The target is a NUDIX hydrolase from a Candidatus Woesearchaeota archaeon, or possibly one domain of it: MENNKFGLGVIVCIFNRDFSKIFLLKRNKAKRDLNKADWGNPGGRVEWGEKLAEACVREVKEESGIDLDPKQLKLLNIKEITENPIAPTVHFLQFIYVAKIDPIEKIILNEESEEYGWFNLKELPDKTLDPKEDLIKLSIVAKKKFSEDEN

The starting design is a helical minibinder of 81 residues: STSDDIEAFDHYYGDDDEEADDPDEIIELIIEFAKNAIDLLEDIIENLGGDPEKIKNKIEALIMLLRIIKRLAKKLREKLQ

A model of the two together, with the target as the first chain:
């Protein structure tokens, strides 16, 4: 009866060009009150037949209205979750992507989010999904990765 | 941490419970999550003398399971009305 499966998700961490600010979305808790955290990166499920970069572009567009160029996405990390009592039959692979853009695009939220913000990494909001120190470490790694590719 | 991993999973993958529309499907999800909650609670009881941080993480996961079951039950009530 139990069907073990892989679950695939993408996270897209979006920074401004100097990596001093990160784009976060505030979960609409009127529709979903499961999480303790309010603020998180865009992302979601990878659909069947969809490439990972396509999933990133689609999820960001759906959740924020931002149009990303898939060539500007960089994969930083793959996180695995294999012991999850919520879904014990799912081996979850989470692909962590980064992008940098100018924060000039018009933001159009879907029903999953009630608010958005570009937050200075020194002044992150309370109740972030990822620990604040991990977001700061991510910005440093991302900045280095983009710098290496431009030189 | 285990608690952060569960929240990340729920945030980026675990919306199947929100997409269920058919009452029979909703019922099957409630049963599945209830089984997982019972198994987790039994594990907590068996390990009460263990590492307090691991026990806390398991209790937090149990709370999330109960919140999912509550949401599914509310959705089922709406579909049956």
């Amino acid at each position: 009866m139990e069907n073990n499966k892989f679950g695939l998700g993408v996270i897209v961490c979006i920074f401004n060009r100097d990596f001093s600010k990160i784009f976060l979305l505030k979960r609409n808790k009127a529709k979903r009150d499961l999480n303790k955290a309010d603020w998180g990166n865009p992302g979601g499920r990878v659909e069947w037949g969809e490439k990972l970069a396509e999933a990133c572009v689609r999820e960001v567009k759906e959740e924020s209205g931002i149009d990303l160029d898939p060539k500007q996405l960089k994969l930083l990390n793959i996180k695995e979750i294999t012991e999850n009592p919520i879904a014990p039959t799912v081996h979850f692979l989470q692909f962590i992507y980064v992008a940098k853009i100018d924060p000039i695009e018009k933001i159009i939220l879907n029903e999953e989010s009630e608010e958005y913000g570009w937050f200075n990494l020194k002044e992150l909001p309370d109740k972030t999904l990822d620990p604040k120190e991990d977001l700061i470490k991510l910005s440093i790694v991302a900045k280095k990765k983009f710098s290496e590719d431009e030189n | 941490s285990t608690s952060d991993d569960i929240e990340a999973f729920d945030h980026y993958y675990g919306d199947d419970d929100e997409e269920a529309d058919d009452p029979d499907e909703i019922i099957e999800l409630i049963i599945e999550f209830a089984k997982n909650a019972i198994d987790l609670l039994e594990d907590i009881i068996e390990n009460l003398g263990g590492d307090p941080e691991k026990i806390k993480n398991k209790i937090e996961a149990l709370i999330m399971l109960l919140r999912i079951i509550k949401r599914l039950a509310k959705k089922l009530r709406e579909k049956l009305q």

The site on the target spans several strands, the loops around them and a helix carrying Leu34. It mixes nonpolar side chains, such as Ile81, Ile86 and Phe92, with charged ones, such as Lys5, Lys79 and Asp130. All structures here are predicted, and every outcome is computed from their interfaces rather than measured. Each variant is made from and compared with the best design so far, called the template.

## N36T in helix 2

The starting design cannot be placed on the target with confidence, so its Asn36 has no known partners. With threonine there, the variant ranks worse. Its placement is also uncertain, which leaves no contacts to explain the drop.

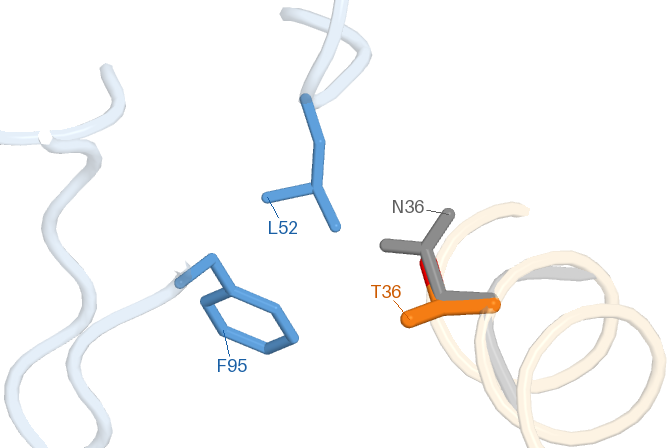
N36T near target Leu52 and Phe95, with the old binder laid onto the new pose, the old side chain gray, the new one orange and target residues blue. Throughout, dashed lines are the polar contacts of just the one model drawn; a bond that most other predictions lack is treated as absent in the text.

## R67H in helix 3

Binder Arg67, also without dependable contacts, becomes a shorter, mostly neutral histidine. Predicted binding is weaker. The complex remains too ill-defined to show why.

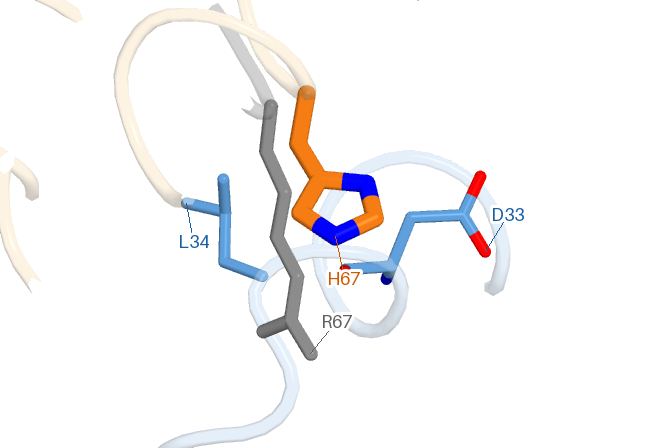
R67H beside target Asp33 and Leu34.

## R67K in helix 3

The same arginine now becomes lysine. This variant ranks about level with the starting design, which stays the template. Compared with histidine, lysine may benefit from being long and positive, but there is no trustworthy pose to support that idea.

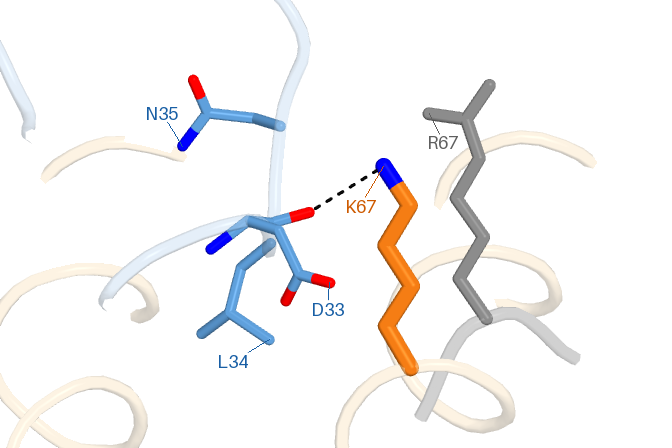
R67K with target Asp33, Leu34 and Asn35.

## Y12E with L65A

Binder Tyr12 in helix 1 becomes glutamate, and Leu65 in helix 3 becomes alanine. Neither has an established partner yet. The pair underperforms in silico and still has no settled position. Both mutations remove nonpolar surface, and either could be responsible.

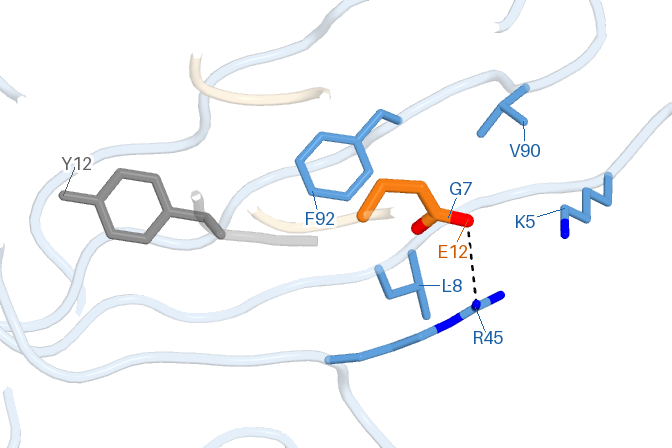
Y12E near target Lys5, Arg45, Val90 and Phe92, with the old binder laid onto the new pose.

## D5Y in helix 1

Binder Asp5, a small acidic residue with no assignable contacts, becomes tyrosine. The variant ranks better and becomes the template.

For the first time, the model places the binder with confidence. Tyr5 lies against target Ile81, Asn84 and Pro85 and makes a backbone hydrogen bond with Asn84. An aromatic ring probably suits this patch because it can cover the nonpolar isoleucine and proline, whereas a carboxylate is costly to take out of water.

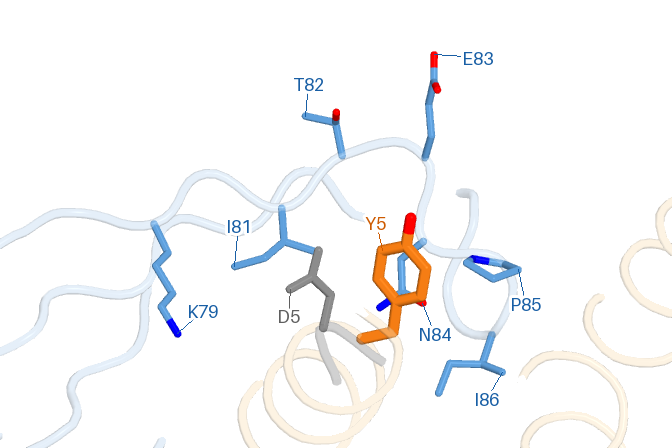
D5Y among target residues including Ile81, Asn84, Pro85 and Ile86.

## E7R with M64F

Binder Glu7, which touches target Ile11 and Leu129 and sits near the likewise negative Asp130, becomes arginine. Binder Met64, resting on target Leu34 and Ile86, becomes phenylalanine. The modelled interaction gets much stronger, and both mutations join the template.

Arg7 keeps the nonpolar contacts and forms a salt bridge with Asp130, while Phe64 has the same partners as the methionine. A bridge from binder Glu32 to target Lys5 disappears. Turning repulsion into attraction is an appealing explanation, but the rigid ring may also fit better, and this variant cannot separate the two.

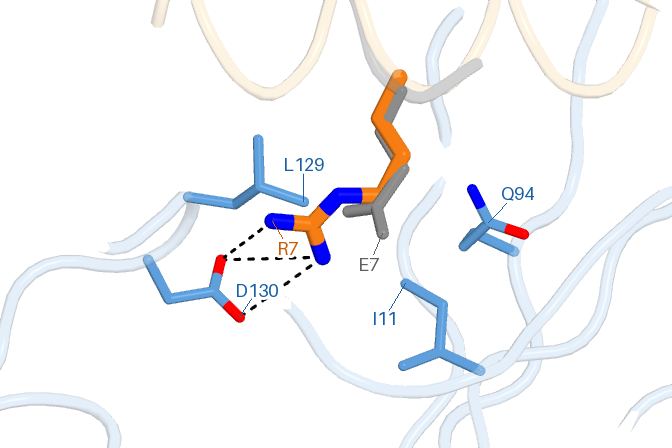
E7R with target Ile11, Gln94, Leu129 and Asp130.

## Y12F in helix 1

Binder Tyr12 nestles against target Lys5, Gly7, Val90 and Phe92, with a backbone hydrogen bond to Arg45. Changing it to phenylalanine removes only the hydroxyl. Predicted binding is far weaker.

Phe12 picks up target Phe6 but loses Phe92 and the bond to Arg45, and binder Asp16 loses its salt bridge with that arginine. Since the lost hydrogen bond involves backbone, the hydroxyl may act indirectly, by setting how this part of the helix sits.

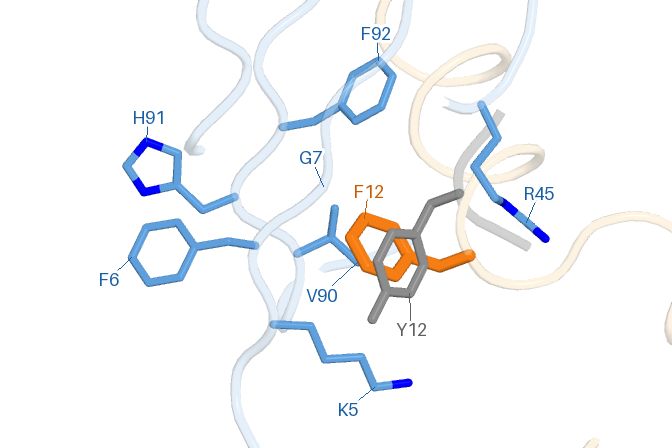
Y12F amid target Lys5, Phe6, Gly7, Arg45, Val90 and Phe92.

## D4G with A8I

Binder Asp4, salt-bridged to target Lys79, becomes glycine, while Ala8, tucked against target Ile81 and Phe92, becomes isoleucine. The result ranks far worse.

Gly4 makes no lasting contact, and Ile8 keeps the alanine's neighbours. Binder Tyr5 slips off target Ile81, and binder His11 loses its hydrogen bond to target Gln94, although new polar contacts appear elsewhere. The missing bridge, glycine's tendency to loosen helices and crowding at position 8 could all contribute.

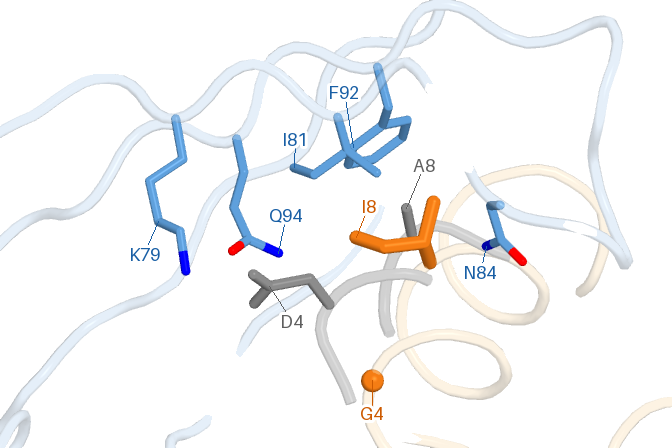
A8I and D4G with target Lys79, Ile81, Asn84, Phe92 and Gln94.

## A61L in helix 3

Binder Ala61 only grazes target Ile86, and this mutation extends it to leucine. The variant outperforms the template in silico and takes its place.

Leu61 meets both Pro85 and Ile86 on the target loop, probably filling space that alanine leaves open. Elsewhere, binder Arg67 gains a hydrogen bond to the backbone of target Asp33, while binder Tyr5 gives up a contact with Ile86.

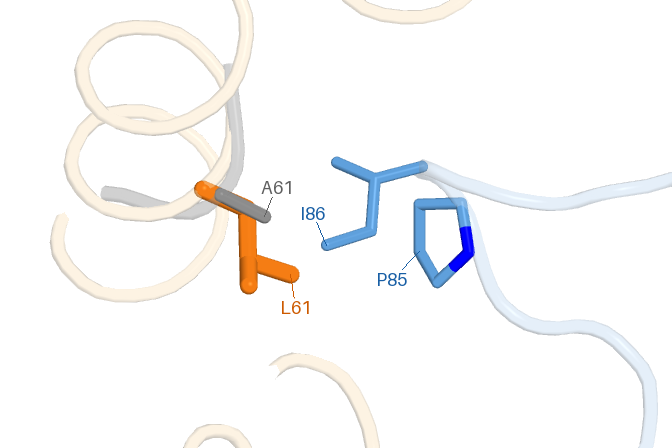
A61L beside target Pro85 and Ile86.

## Y12F with I68V

Binder Tyr12, with the same partners as before, again becomes phenylalanine. Alongside it, Ile68, which touches target Leu34, shortens to valine. The modelled interaction gets weaker.

Val68 still reaches Leu34, but Phe12 again loses target Phe92 and Arg45. Binder His11 also trades target Gly43, Gly44 and Gln94 for Gly7. Given its effect alone, Y12F is the likely cause, and the contribution of I68V is unclear.

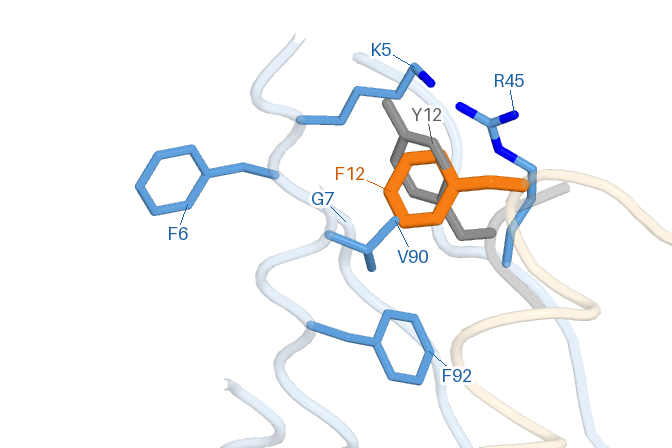
Y12F with target Lys5, Phe6, Gly7, Arg45, Val90 and Phe92.

## S3P in helix 1

Near the binder's N terminus, Ser3 leans on target Leu129. With proline in its place, the variant ranks far worse and can no longer be positioned reliably. Proline restricts the backbone and lacks both an amide hydrogen and serine's hydroxyl, so it may disturb the start of the helix.

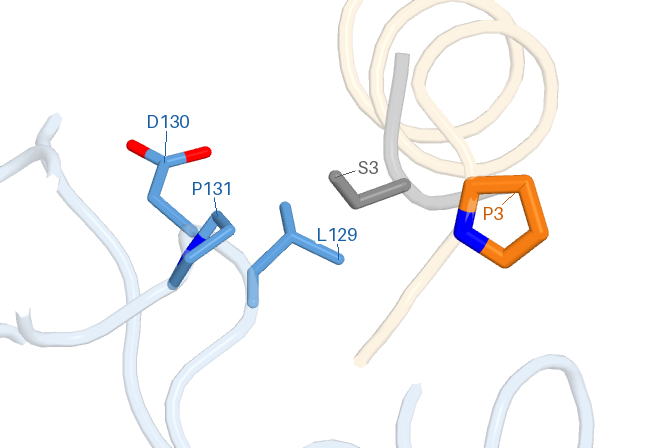
S3P near target Leu129, Asp130 and Pro131.

## E18D in helix 1

Binder Glu18, which has no consistent partner on the target, shortens to aspartate. Predicted binding is essentially unchanged, and the template keeps glutamate.

Asp18 forms a salt bridge with target Lys31, and binder Asp10 forms one with target Arg32, while some packing against target Leu34 and Asn35 is lost. These changes may cancel, or the new bridges may simply be worth little.

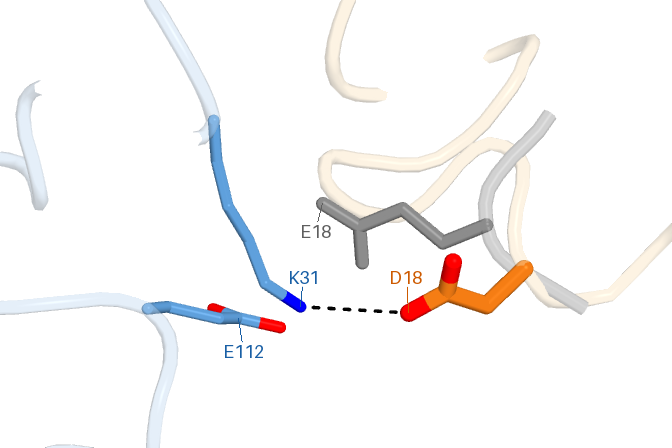
E18D with target Lys31 and Glu112.

## L61R in helix 3

Binder Leu61, lying across target Pro85 and Ile86, becomes arginine. This variant underperforms by a wide margin in silico. Arg61 retains Ile86 but loses Pro85, and binder Tyr5 regains its contact with Ile86. A charged side chain is probably a poor match for this nonpolar stretch of loop.

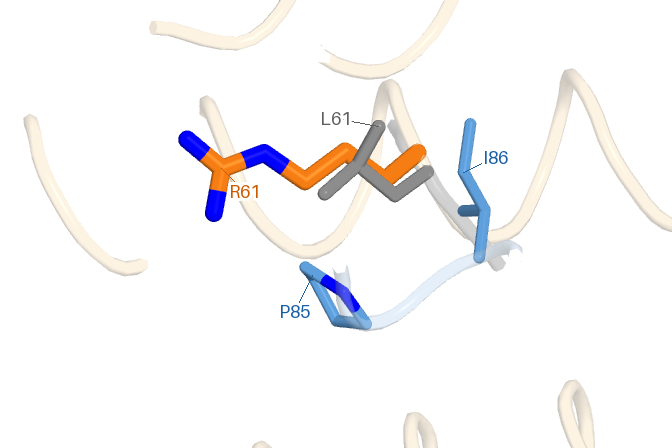
L61R next to target Pro85 and Ile86.

## I6V in helix 1

Binder Ile6, in contact with target Asn35, is trimmed to valine. The ranking hardly moves, and the mutation is not kept. Val6 touches target Leu34 instead, and binder His11 gains a backbone hydrogen bond with target Arg45. Either branched side chain seems adequate here.

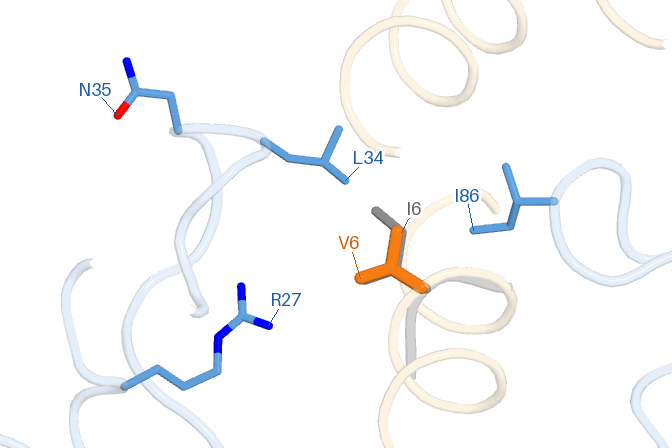
I6V with target Arg27, Leu34, Asn35 and Ile86.

## E18P in helix 1

Binder Glu18, still free of lasting target contacts, now becomes proline. The variant performs much like the template in silico and is set aside.

Pro18 also stays clear of the target. Elsewhere, salt bridges form with target Lys31 and Arg32 as contacts with Asp33, Leu34 and Asn35 drop away. The tolerance of both aspartate and proline suggests that the interface asks little of this position.

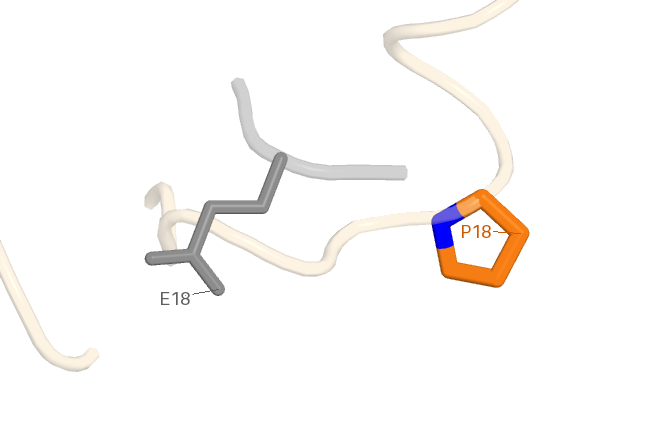
E18P, with the old binder laid onto the new pose and no target residue near enough to draw.

## L61I in helix 3

Binder Leu61, the partner of target Pro85 and Ile86, becomes its isomer isoleucine. The modelled interaction gets much weaker.

Like arginine, Ile61 keeps Ile86 and misses Pro85, and binder Ile6 also loses target Asn35. Being nonpolar is apparently not enough. Leucine branches farther from the backbone, which may be why it alone, of the residues tried here, spans both loop residues.

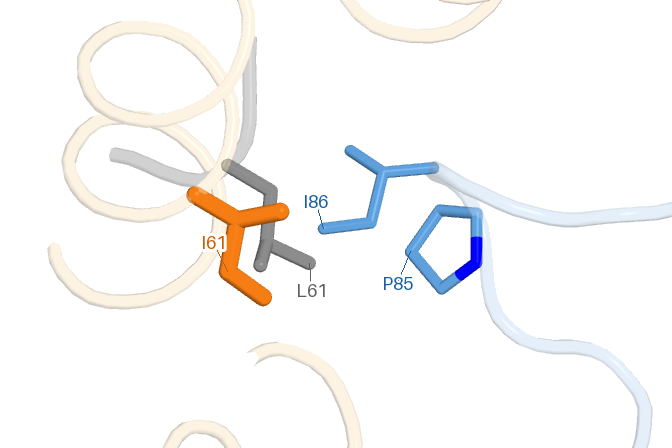
L61I alongside target Pro85 and Ile86.

## F9Y in helix 1

Binder Phe9 rests on target Ile86, and tyrosine adds a hydroxyl to its ring. Predicted binding is weaker.

Tyr9 still touches Ile86, so its own contacts do not explain the result. A small shift in pose may be involved, since binder Ile6 and Arg67 lose their links to target Asn35 and Asp33, respectively, while hydrogen bonds form elsewhere.

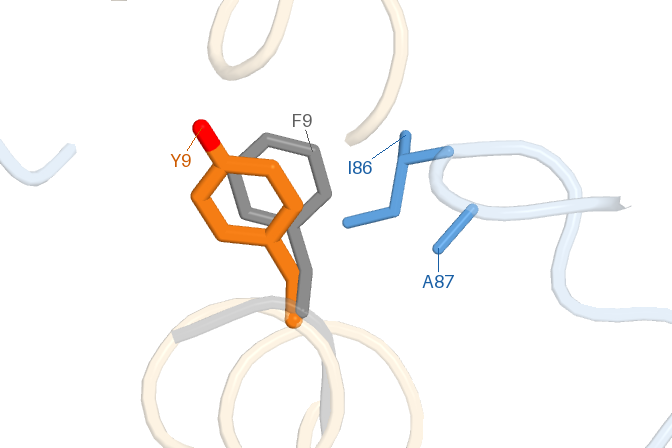
F9Y beside target Ile86 and Ala87.

## A8L with F9L

Binder Ala8, against target Ile81 and Phe92, and binder Phe9, against target Ile86, both become leucine. The variant ranks far worse, and its placement becomes uncertain. Both variants that enlarge Ala8 fare badly, which hints at a tight space, but each carries another mutation that could be responsible.

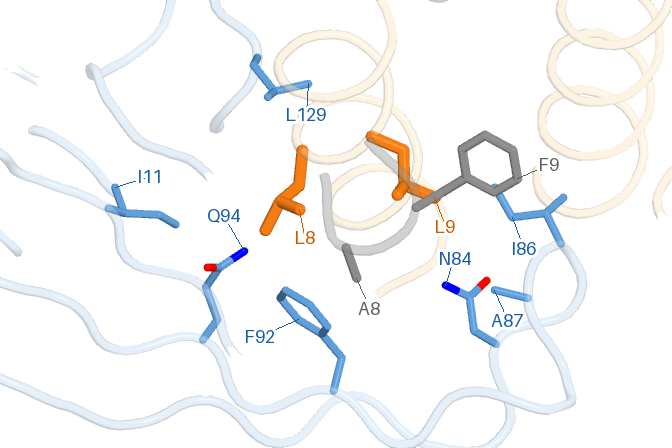
A8L and F9L laid onto the earlier design's pose, near target residues including Asn84, Ile86, Phe92 and Gln94.

## What this target wants

The best design carries D5Y, E7R, A61L and M64F, and ranks far better than the start, with a confidently predicted interface: STSDYIRAFDHYYGDDDEEADDPDEIIELIIEFAKNAIDLLEDIIENLGGDPEKIKNKIELLIFLLRIIKRLAKKLREKLQ

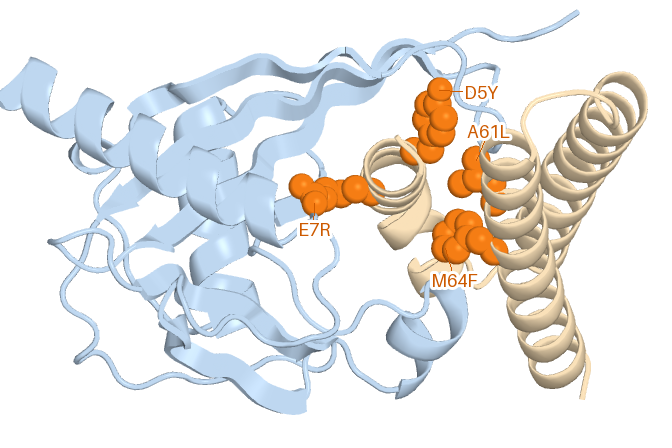
The whole final complex, with the target pale blue, the binder pale orange and side chains that differ from the start shown as orange spheres.

Binder helix 1 carries much of the interface. The predictions favor tyrosine at position 5, against target Ile81, Asn84 and Pro85, and tyrosine over phenylalanine at position 12, against target Val90 and Phe92. Binder His11 adds a hydrogen bond to target Gln94. Complementary charges also appear useful, with binder Arg7 facing target Asp130 and binder Asp4 facing target Lys79, though neither position is changed alone.

Around target Pro85 and Ile86, the predictions favor nonpolar side chains of a particular shape: leucine at binder position 61 and phenylalanine at 9. Binder Leu40, Phe64 and Leu65 add to this cover, and Phe64 and Ile68 reach target Leu34. Positions 6 and 18 tolerate the substitutions tried.

The predictions argue against proline at binder position 3, arginine or isoleucine at 61, adding a hydroxyl at 9 or removing it at 12. More tentatively, they favor keeping position 8 small and avoiding a negative charge at 7.